Mutating an antibody Fv against a Kribbella NIPSNAP family protein

The target is a NIPSNAP family protein from Kribbella. Its site is a mostly helical surface, where charged side chains lie alongside small hydrophobic patches.

Target sequence: MITCVVDYVIDPAEIEAFEEFGRRWIELVERHGGTHHGYFLPAEGASDRALALFSFPSLAAYEKYRALFGVDPDFVAADKIRDDSGCVLRYDRSFLRPLER

Starting Fv: VH: QVQLVQSGAEVKKPGASVKVSCKASGYIFTSNQISWVRQAPGQGLEWMGWIYEWFGKPNYAQKLQGRVTMTTDTSTSTAYMELRSLRSDDTAVYYCARLIMLGKKLRMLWGRGTLVTVSS VL: DIQMTQSPSSVSASVGDRVTITCRASQGISYSLAWYQQKPGKAPKLLIYAASRLPSGVPSRFSGSGSGTDFTLTISSLQPEDFATYYCQQRYRKSETFGGGTKVEIK

The predicted pose of the binder on its target:
Amino acid sequence: MITCVVDYVIDPAEIEAFEEFGRRWIELVERHGGTHHGYFLPAEGASDRALALFSFPSLAAYEKYRALFGVDPDFVAADKIRDDSGCVLRYDRSFLRPLER
Amino acid sequence: QVQLVQSGAEVKKPGASVKVSCKASGYIFTSNQISWVRQAPGQGLEWMGWIYEWFGKPNYAQKLQGRVTMTTDTSTSTAYMELRSLRSDDTAVYYCARLIMLGKKLRMLWGRGTLVTVSS
Amino acid sequence: DIQMTQSPSSVSASVGDRVTITCRASQGISYSLAWYQQKPGKAPKLLIYAASRLPSGVPSRFSGSGSGTDFTLTISSLQPEDFATYYCQQRYRKSETFGGGTKVEIK
């Protein structure tokens, strides 16, 4: 089990586009073998930071999912939300192992 | 060449069930979605549902919820669509469709269709 | 499920004509729209995805545009092989419903 954390810097003026982008991405992750833990949007403090967390059974499963970026019709459609609105200014990804209880 | 080979035509009575198979002939790819689409004679395309090969939980059209089951068998590269409690308006050609990768290119493959006739 | 309304239901045109087909979604679907071509007795073929992208091998005379609720498929110069029925499909969420189709007939 591997967890991906995406740390976004967003344009607050485009928050509605970012919300739609996030909703689409939740479904894409789950259709392709992942478990999405949610998008976390600005509430108090900084207005321009957001997080998304999702997990795959392995890095190999994550790699299969990544191979669809820029190619799969539904991934391309979701990317157009981000690209046309400019809602994501930059992002970082981290890959972490879950701590078992 | 990768092809989708569907099971043959079937004639059923109202109230029966039908199970249509869709086998990938050739190389198995990482593409996950398998869709089922039907077309009644002289009518348009109707989406029935999709299943992702390795996830296993399908999504069905609302009007078919409760009557349809979609499954996969990854060991044989075969998808199945079962439609129960058949009615005469279920008479249609049933297609499977699959997204596959050929090198860096995505291609949607379609089966040739399976005619299911429901008549008394 | 999201309803897709396609118009016109049919069009008669000559070789070389510009043909425009529209599709309207019952709610916003962003860019999540595909177009398919189907010839009599054949399975459908993907023409356009993500509203405007062409798969490899699709002629450049086909183009798609739109986002949200209103979408257009354009054939810039109709060829004899373009005689077919065209369907839009939304791919926005769990359901992936089709429009009613547009039959393109050559005069």

The effect of each mutation is inferred from how a structure prediction model rates the interface, so structures and outcomes alike are computed, not measured. Numbering is sequential along each chain. Antibody residues are marked heavy or light, and unmarked residues belong to the target. Each variant is made from, and compared with, the best design so far, called the parent sequence.

In the starting model, heavy W50, heavy Y52 and light E96 gather around target R31, while CDR-H3 lies against V71, D72 and P73. CDR-L1 and CDR-L2 cover the helix from V76 to D84, and CDR-L3 makes polar contacts with E20, E27 and D74.

Light Y31K gives a large predicted loss. In the parent sequence this CDR-L1 tyrosine lies along A77, K80, I81 and D84 and forms a hydrogen bond with D84. With lysine, the model cannot place the antibody reliably. Lysine could in principle pair with D84, but it probably makes a poor substitute for the broad ring, and it brings a positive charge near K80.

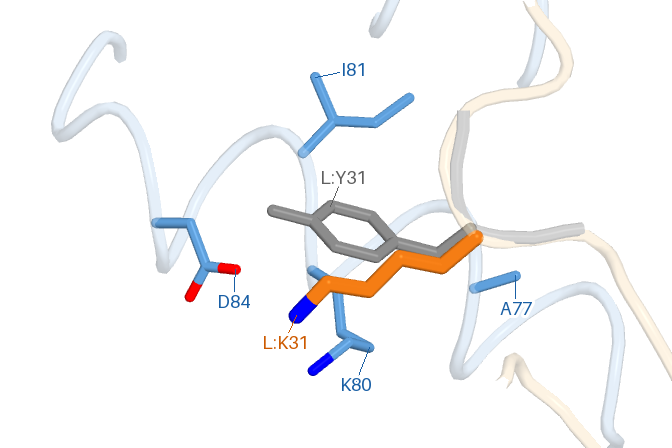
Light Y31K laid onto the parent pose near target A77, K80, I81 and D84, with the old side chain gray, the new one orange and target residues blue. Here and below, any dashes link polar atoms that lie close in one sampled model; the text counts only contacts that most of the models share.

Heavy N32Y + heavy Q33Y comes out as a predicted loss. These CDR-H1 positions start at the fringe of the interface: heavy N32 has no consistent partner, and heavy Q33 only grazes R31. The variant has no dependable pose from which to read new contacts. Two aromatic rings may be too bulky here, though their effects cannot be separated.

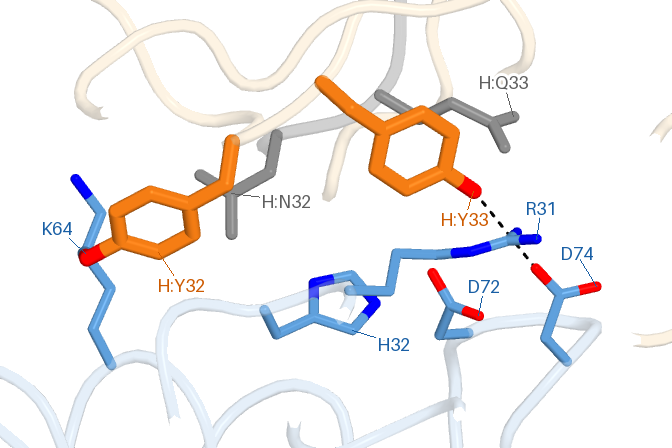
Heavy N32Y + heavy Q33Y, with target R31, H32, K64, D72 and D74.

For heavy Y52W + light Y31L, the predicted loss is large. Heavy Y52, in CDR-H2, rests against R31 and H32 before the change, and afterward the placement of the whole Fv is uncertain. Leucine keeps light 31 hydrophobic but lacks the flat ring and the hydroxyl that can bond to D84. That is a plausible cause, although the larger tryptophan may also contribute.

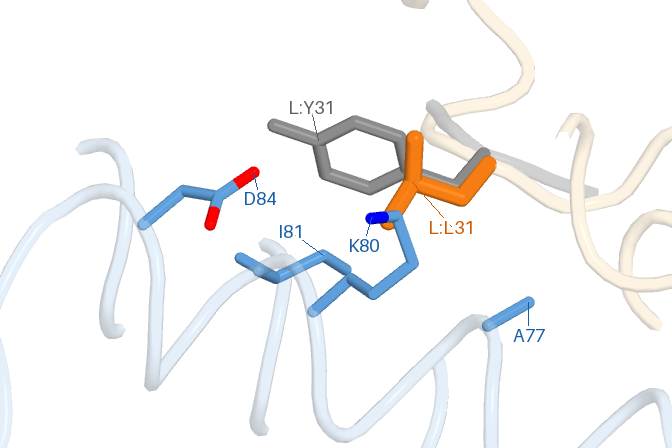
Light Y31L laid onto the parent pose, beside target A77, K80, I81 and D84.

A large predicted loss follows light Y31D + light E96K. Light E96, in CDR-L3, forms a salt bridge with R31 while sitting close to the like charge of D74. Lysine might suit D74, but it would face R31 with a second positive charge. Aspartate at light 31 would likewise put an acid near D84 while removing the ring. Either mismatch could matter, and the model offers no reliable arrangement to distinguish them.

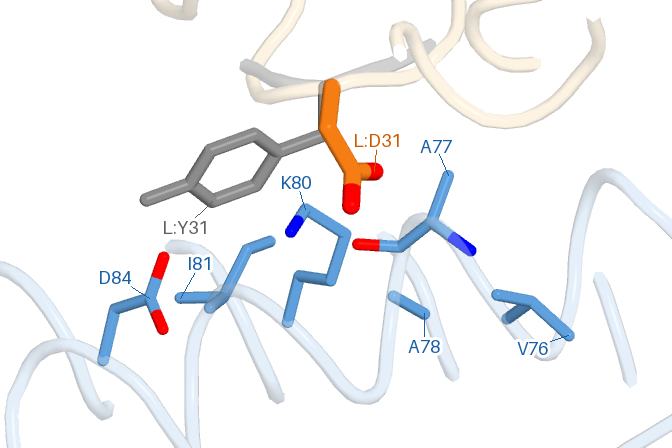
Light Y31D laid onto the parent pose, among target V76, A77, K80, I81 and D84.

Light S30E + light Y31P produces a large predicted loss. In the parent sequence light S30 touches I81, next to the tyrosine's contacts, whereas the variant settles into no trustworthy pose. Proline removes the aromatic side chain and may distort CDR-L1, and glutamate may be repelled by nearby E20. Taken together, the replacements of light Y31 suggest that its fit along the helix is hard to reproduce, though only lysine tests this alone.

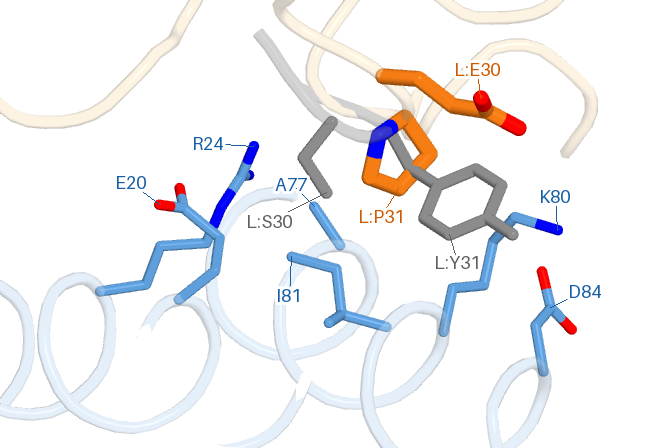
Light S30E + light Y31P, with target E20, R24, A77, K80, I81 and D84.

Light S52D gives a predicted gain. The CDR-L2 serine hardly reaches K80, but aspartate forms a salt bridge with it. Elsewhere, light R91 stops packing against D74. The likely benefit is an opposite charge for a lysine at the rim of the site, supplied from a position that had little contact to lose. This variant becomes the parent sequence.

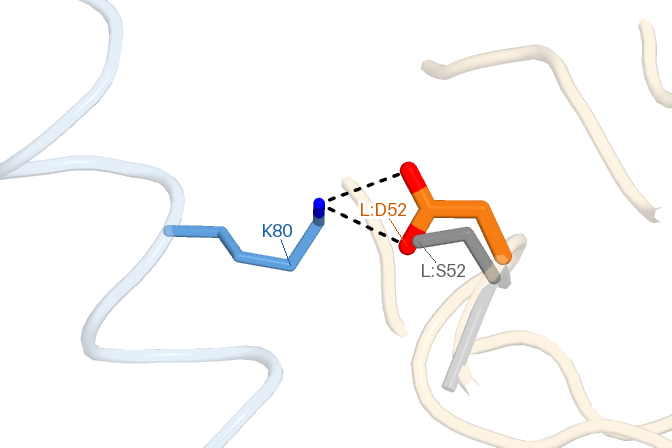
Light S52D beside target K80.

With heavy Y52Q + light A50M, the result is a large predicted loss. Light A50, in CDR-L2, sits against V76 and A77, and heavy Y52 against R31 and H32. The variant cannot be docked with confidence. An alanine so close to a helix may leave no room for methionine, but the glutamine arrives with it and could share the blame.

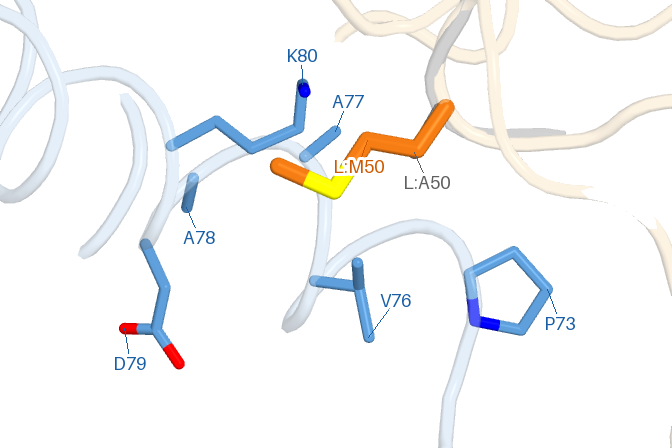
Light A50M laid onto the parent pose, near target P73, V76, A77 and K80.

Heavy Y52F + light S30M registers a predicted loss. Phenylalanine keeps the ring's contacts with R31 and H32, and methionine reaches E20 as well as I81. Light R91 regains its packing against D74, and backbone hydrogen bonds appear from light R91 to R24 and from light R93 to R31. These contacts do not explain the loss, and they show that a busier interface need not be rated higher.

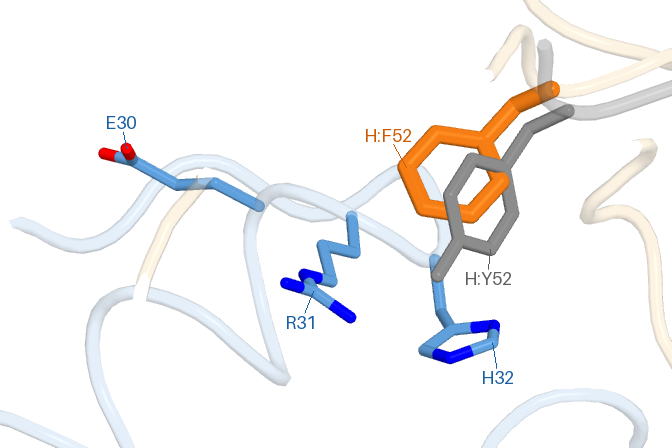
Heavy Y52F, with target E30, R31 and H32.

The outcome for heavy S31K + heavy L99V is a predicted loss. Heavy 31, in CDR-H1, has no lasting target contact as either serine or lysine. At heavy 99, in CDR-H3, valine touches P73 just as leucine does, and heavy L106 picks up contact with D72. The shorter, beta-branched valine might support the loop less well, but the contacts show no clear cause.

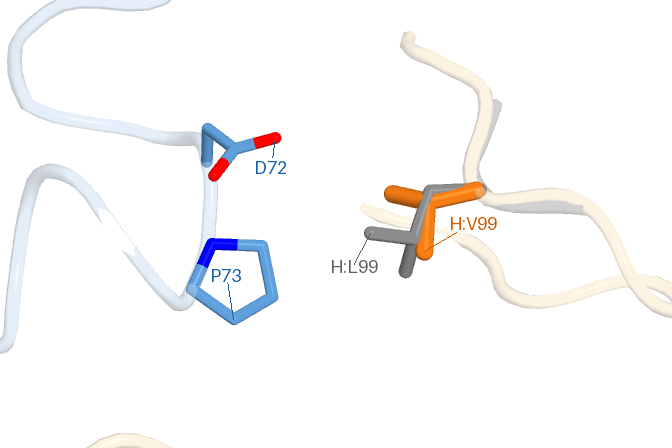
Heavy L99V next to target D72 and P73.

Heavy M101I + light S30T yields a predicted gain. In CDR-H3, methionine touches V71, while isoleucine covers both L68 and V71, and heavy L106 gives up its own contact with V71. Threonine at light 30 keeps I81 and adds E20. Isoleucine may fit the hydrophobic patch more snugly, and threonine adds a methyl group while staying small and polar, but neither is tested alone. Both enter the parent sequence.

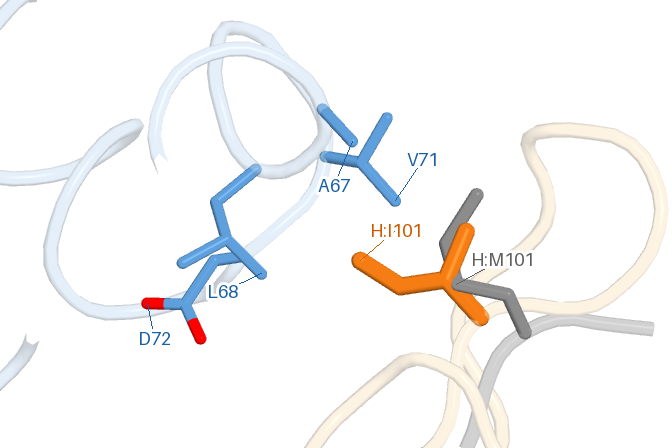
Heavy M101I, with target A67, L68, V71 and D72.

Heavy F55S + light P55L brings a large predicted gain. The CDR-H2 phenylalanine lies against H32 and G33, whereas serine contacts R31 and forms a hydrogen bond to its backbone. Heavy N32 now bonds to that backbone too, heavy W54 reaches L68, and light R93 makes a salt bridge with E27 that the parent sequence lacks. A small polar residue may let the heavy loops settle closer around the end of this helix. Light 55, in CDR-L2, has no steady contact before or after, yet replacing its proline could act indirectly, so the credit stays with the pair. Both are carried forward.

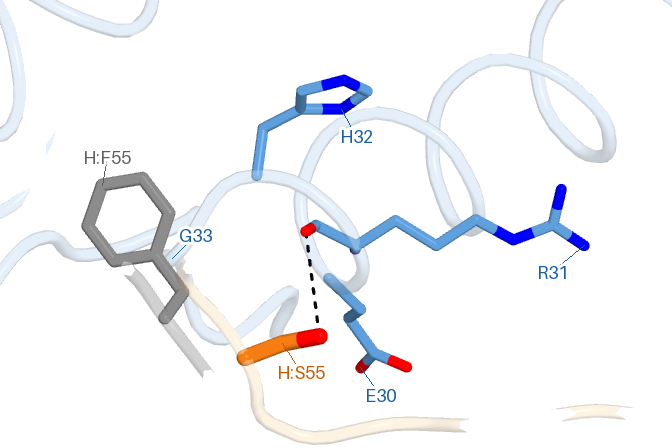
Heavy F55S beside target E30, R31, H32 and G33.

Heavy Y52A leaves the prediction essentially unchanged. Alanine still touches R31 but no longer H32. Heavy Q33 gains a hydrogen bond to R31 and heavy I101 reaches D72, while light R53 comes near the like charge of K80. The ring appears dispensable in this background, perhaps because neighbors compensate. With no gain to show, the parent sequence keeps its tyrosine.

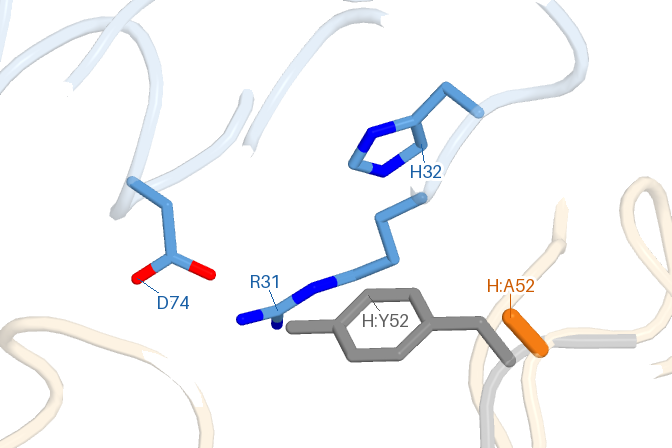
Heavy Y52A, with target R31, H32 and D74.

Light R91H leads to a predicted loss. The CDR-L3 arginine forms a salt bridge with D74, which histidine exchanges for a hydrogen bond to D74 and contact with P73. Across the interface, heavy N32 loses its hold on the R31 backbone and its packing against H32, and heavy W54 leaves L68. Light R93 also ends up near the positive R24. A shorter, mostly neutral side chain is probably a poorer partner for D74 and may shift how the Fv sits.

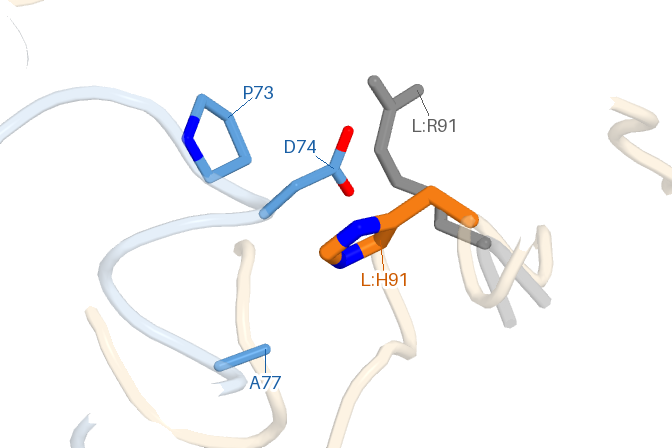
Light R91H near target P73, D74 and A77.

A predicted loss comes with heavy Y52P. Where tyrosine meets R31 and H32, proline only brushes R31. Heavy W54 gains G33 but loses L68, and heavy N32 loses its bond to the R31 backbone and its packing against H32. Since alanine is tolerated here, the missing ring is unlikely to be the whole cause. More probably, proline's constrained backbone reshapes CDR-H2.

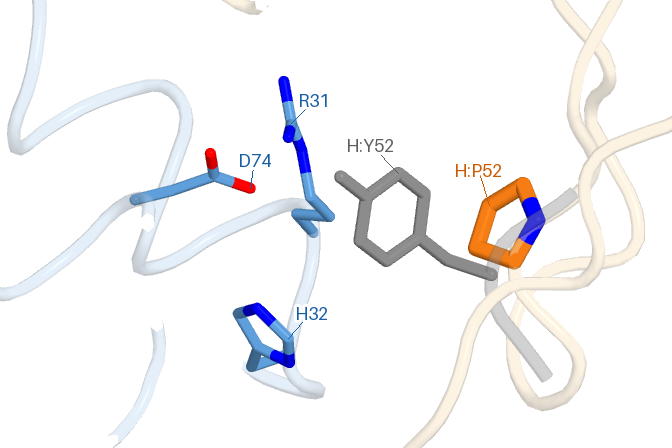
Heavy Y52P, with target R31, H32 and D74.

Heavy W54Y + light R93Y results in a predicted loss. The CDR-H2 tryptophan spans H32, K64 and L68, of which tyrosine retains only K64. In CDR-L3, the new tyrosine lies against R23 and E27, bonds to E20 and keeps the backbone hydrogen bond to R31, but the arginine's salt bridge with E27 is gone. Heavy Y52 gains a hydrogen bond to R31 as heavy N32 loses its own. The smaller ring, the missing charge or both may outweigh the new contacts.

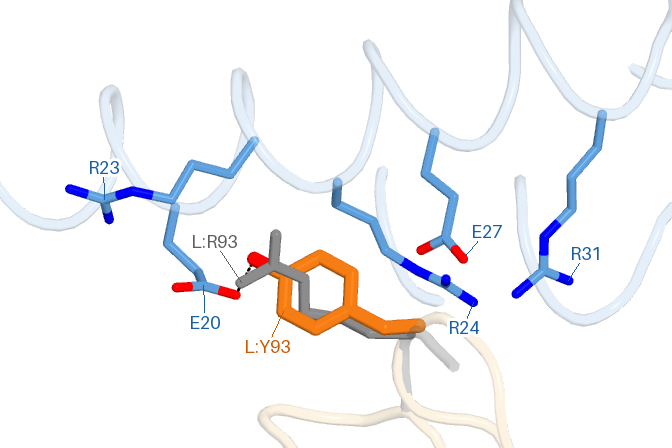
Light R93Y among target E20, R23, R24, E27 and R31.

For heavy Y52E + heavy K105M, the model predicts a loss. Glutamate touches R31 without forming a salt bridge and gives up H32. Heavy 105, in CDR-H3, goes from a glancing contact with V71 to no steady contact. Heavy Q33 bonds to R31 and heavy L106 regains V71, but heavy S55 loses its bond to the R31 backbone, heavy N32 its packing against H32, and heavy W54 its contact with L68. Light R53 also approaches K80. A disturbed fit around CDR-H2 seems a likely reason, though neither mutation is isolated.

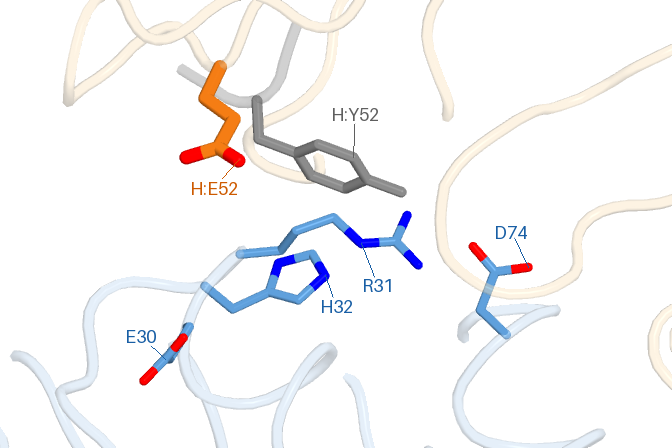
Heavy Y52E, with target E30, R31, H32 and D74.

The best design overall carries heavy F55S + heavy M101I + light S30T + light S52D + light P55L. It shows a large predicted gain over the start, and its interface is modelled with confidence.

Final Fv: VH: QVQLVQSGAEVKKPGASVKVSCKASGYIFTSNQISWVRQAPGQGLEWMGWIYEWSGKPNYAQKLQGRVTMTTDTSTSTAYMELRSLRSDDTAVYYCARLIILGKKLRMLWGRGTLVTVSS VL: DIQMTQSPSSVSASVGDRVTITCRASQGITYSLAWYQQKPGKAPKLLIYAADRLLSGVPSRFSGSGSGTDFTLTISSLQPEDFATYYCQQRYRKSETFGGGTKVEIK

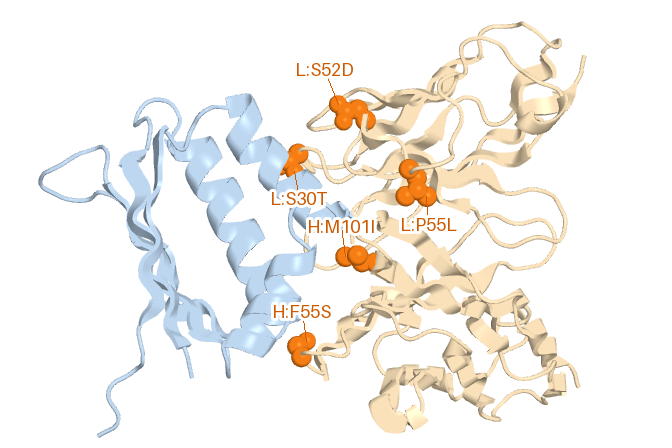
The whole final complex, with the target pale blue, the binder pale orange and the side chains that differ from the start as orange spheres.

On the light chain, the predictions favor a tyrosine at light 31 lying along the helix from A77 to D84, with small residues nearby: alanine at light 50 and threonine at light 30. They also favor matched charges. An acid at light 52 for K80 and an arginine at light 91 for D74 are each supported by a single mutation, while the case for arginine at light 93, facing E27, rests on paired changes.

On the heavy chain, they favor hydrophobic cover for L68, V71 and P73 from heavy W54, heavy I101, heavy L99 and heavy L106. Around R31, heavy W50 provides packing, and small polar side chains at heavy 32 and heavy 55 bond to the target backbone. Heavy S55 is supported only together with light L55, and heavy I101 only together with light T30. Heavy 52 accepts either tyrosine or alanine.

The predictions argue against replacing light Y31, putting histidine at light 91 or putting proline at heavy 52. Less certainly, because the mutations come in pairs, they disfavor extra bulk at light 50, heavy 32 and heavy 33, a smaller ring at heavy 54, and a positive charge at light 96.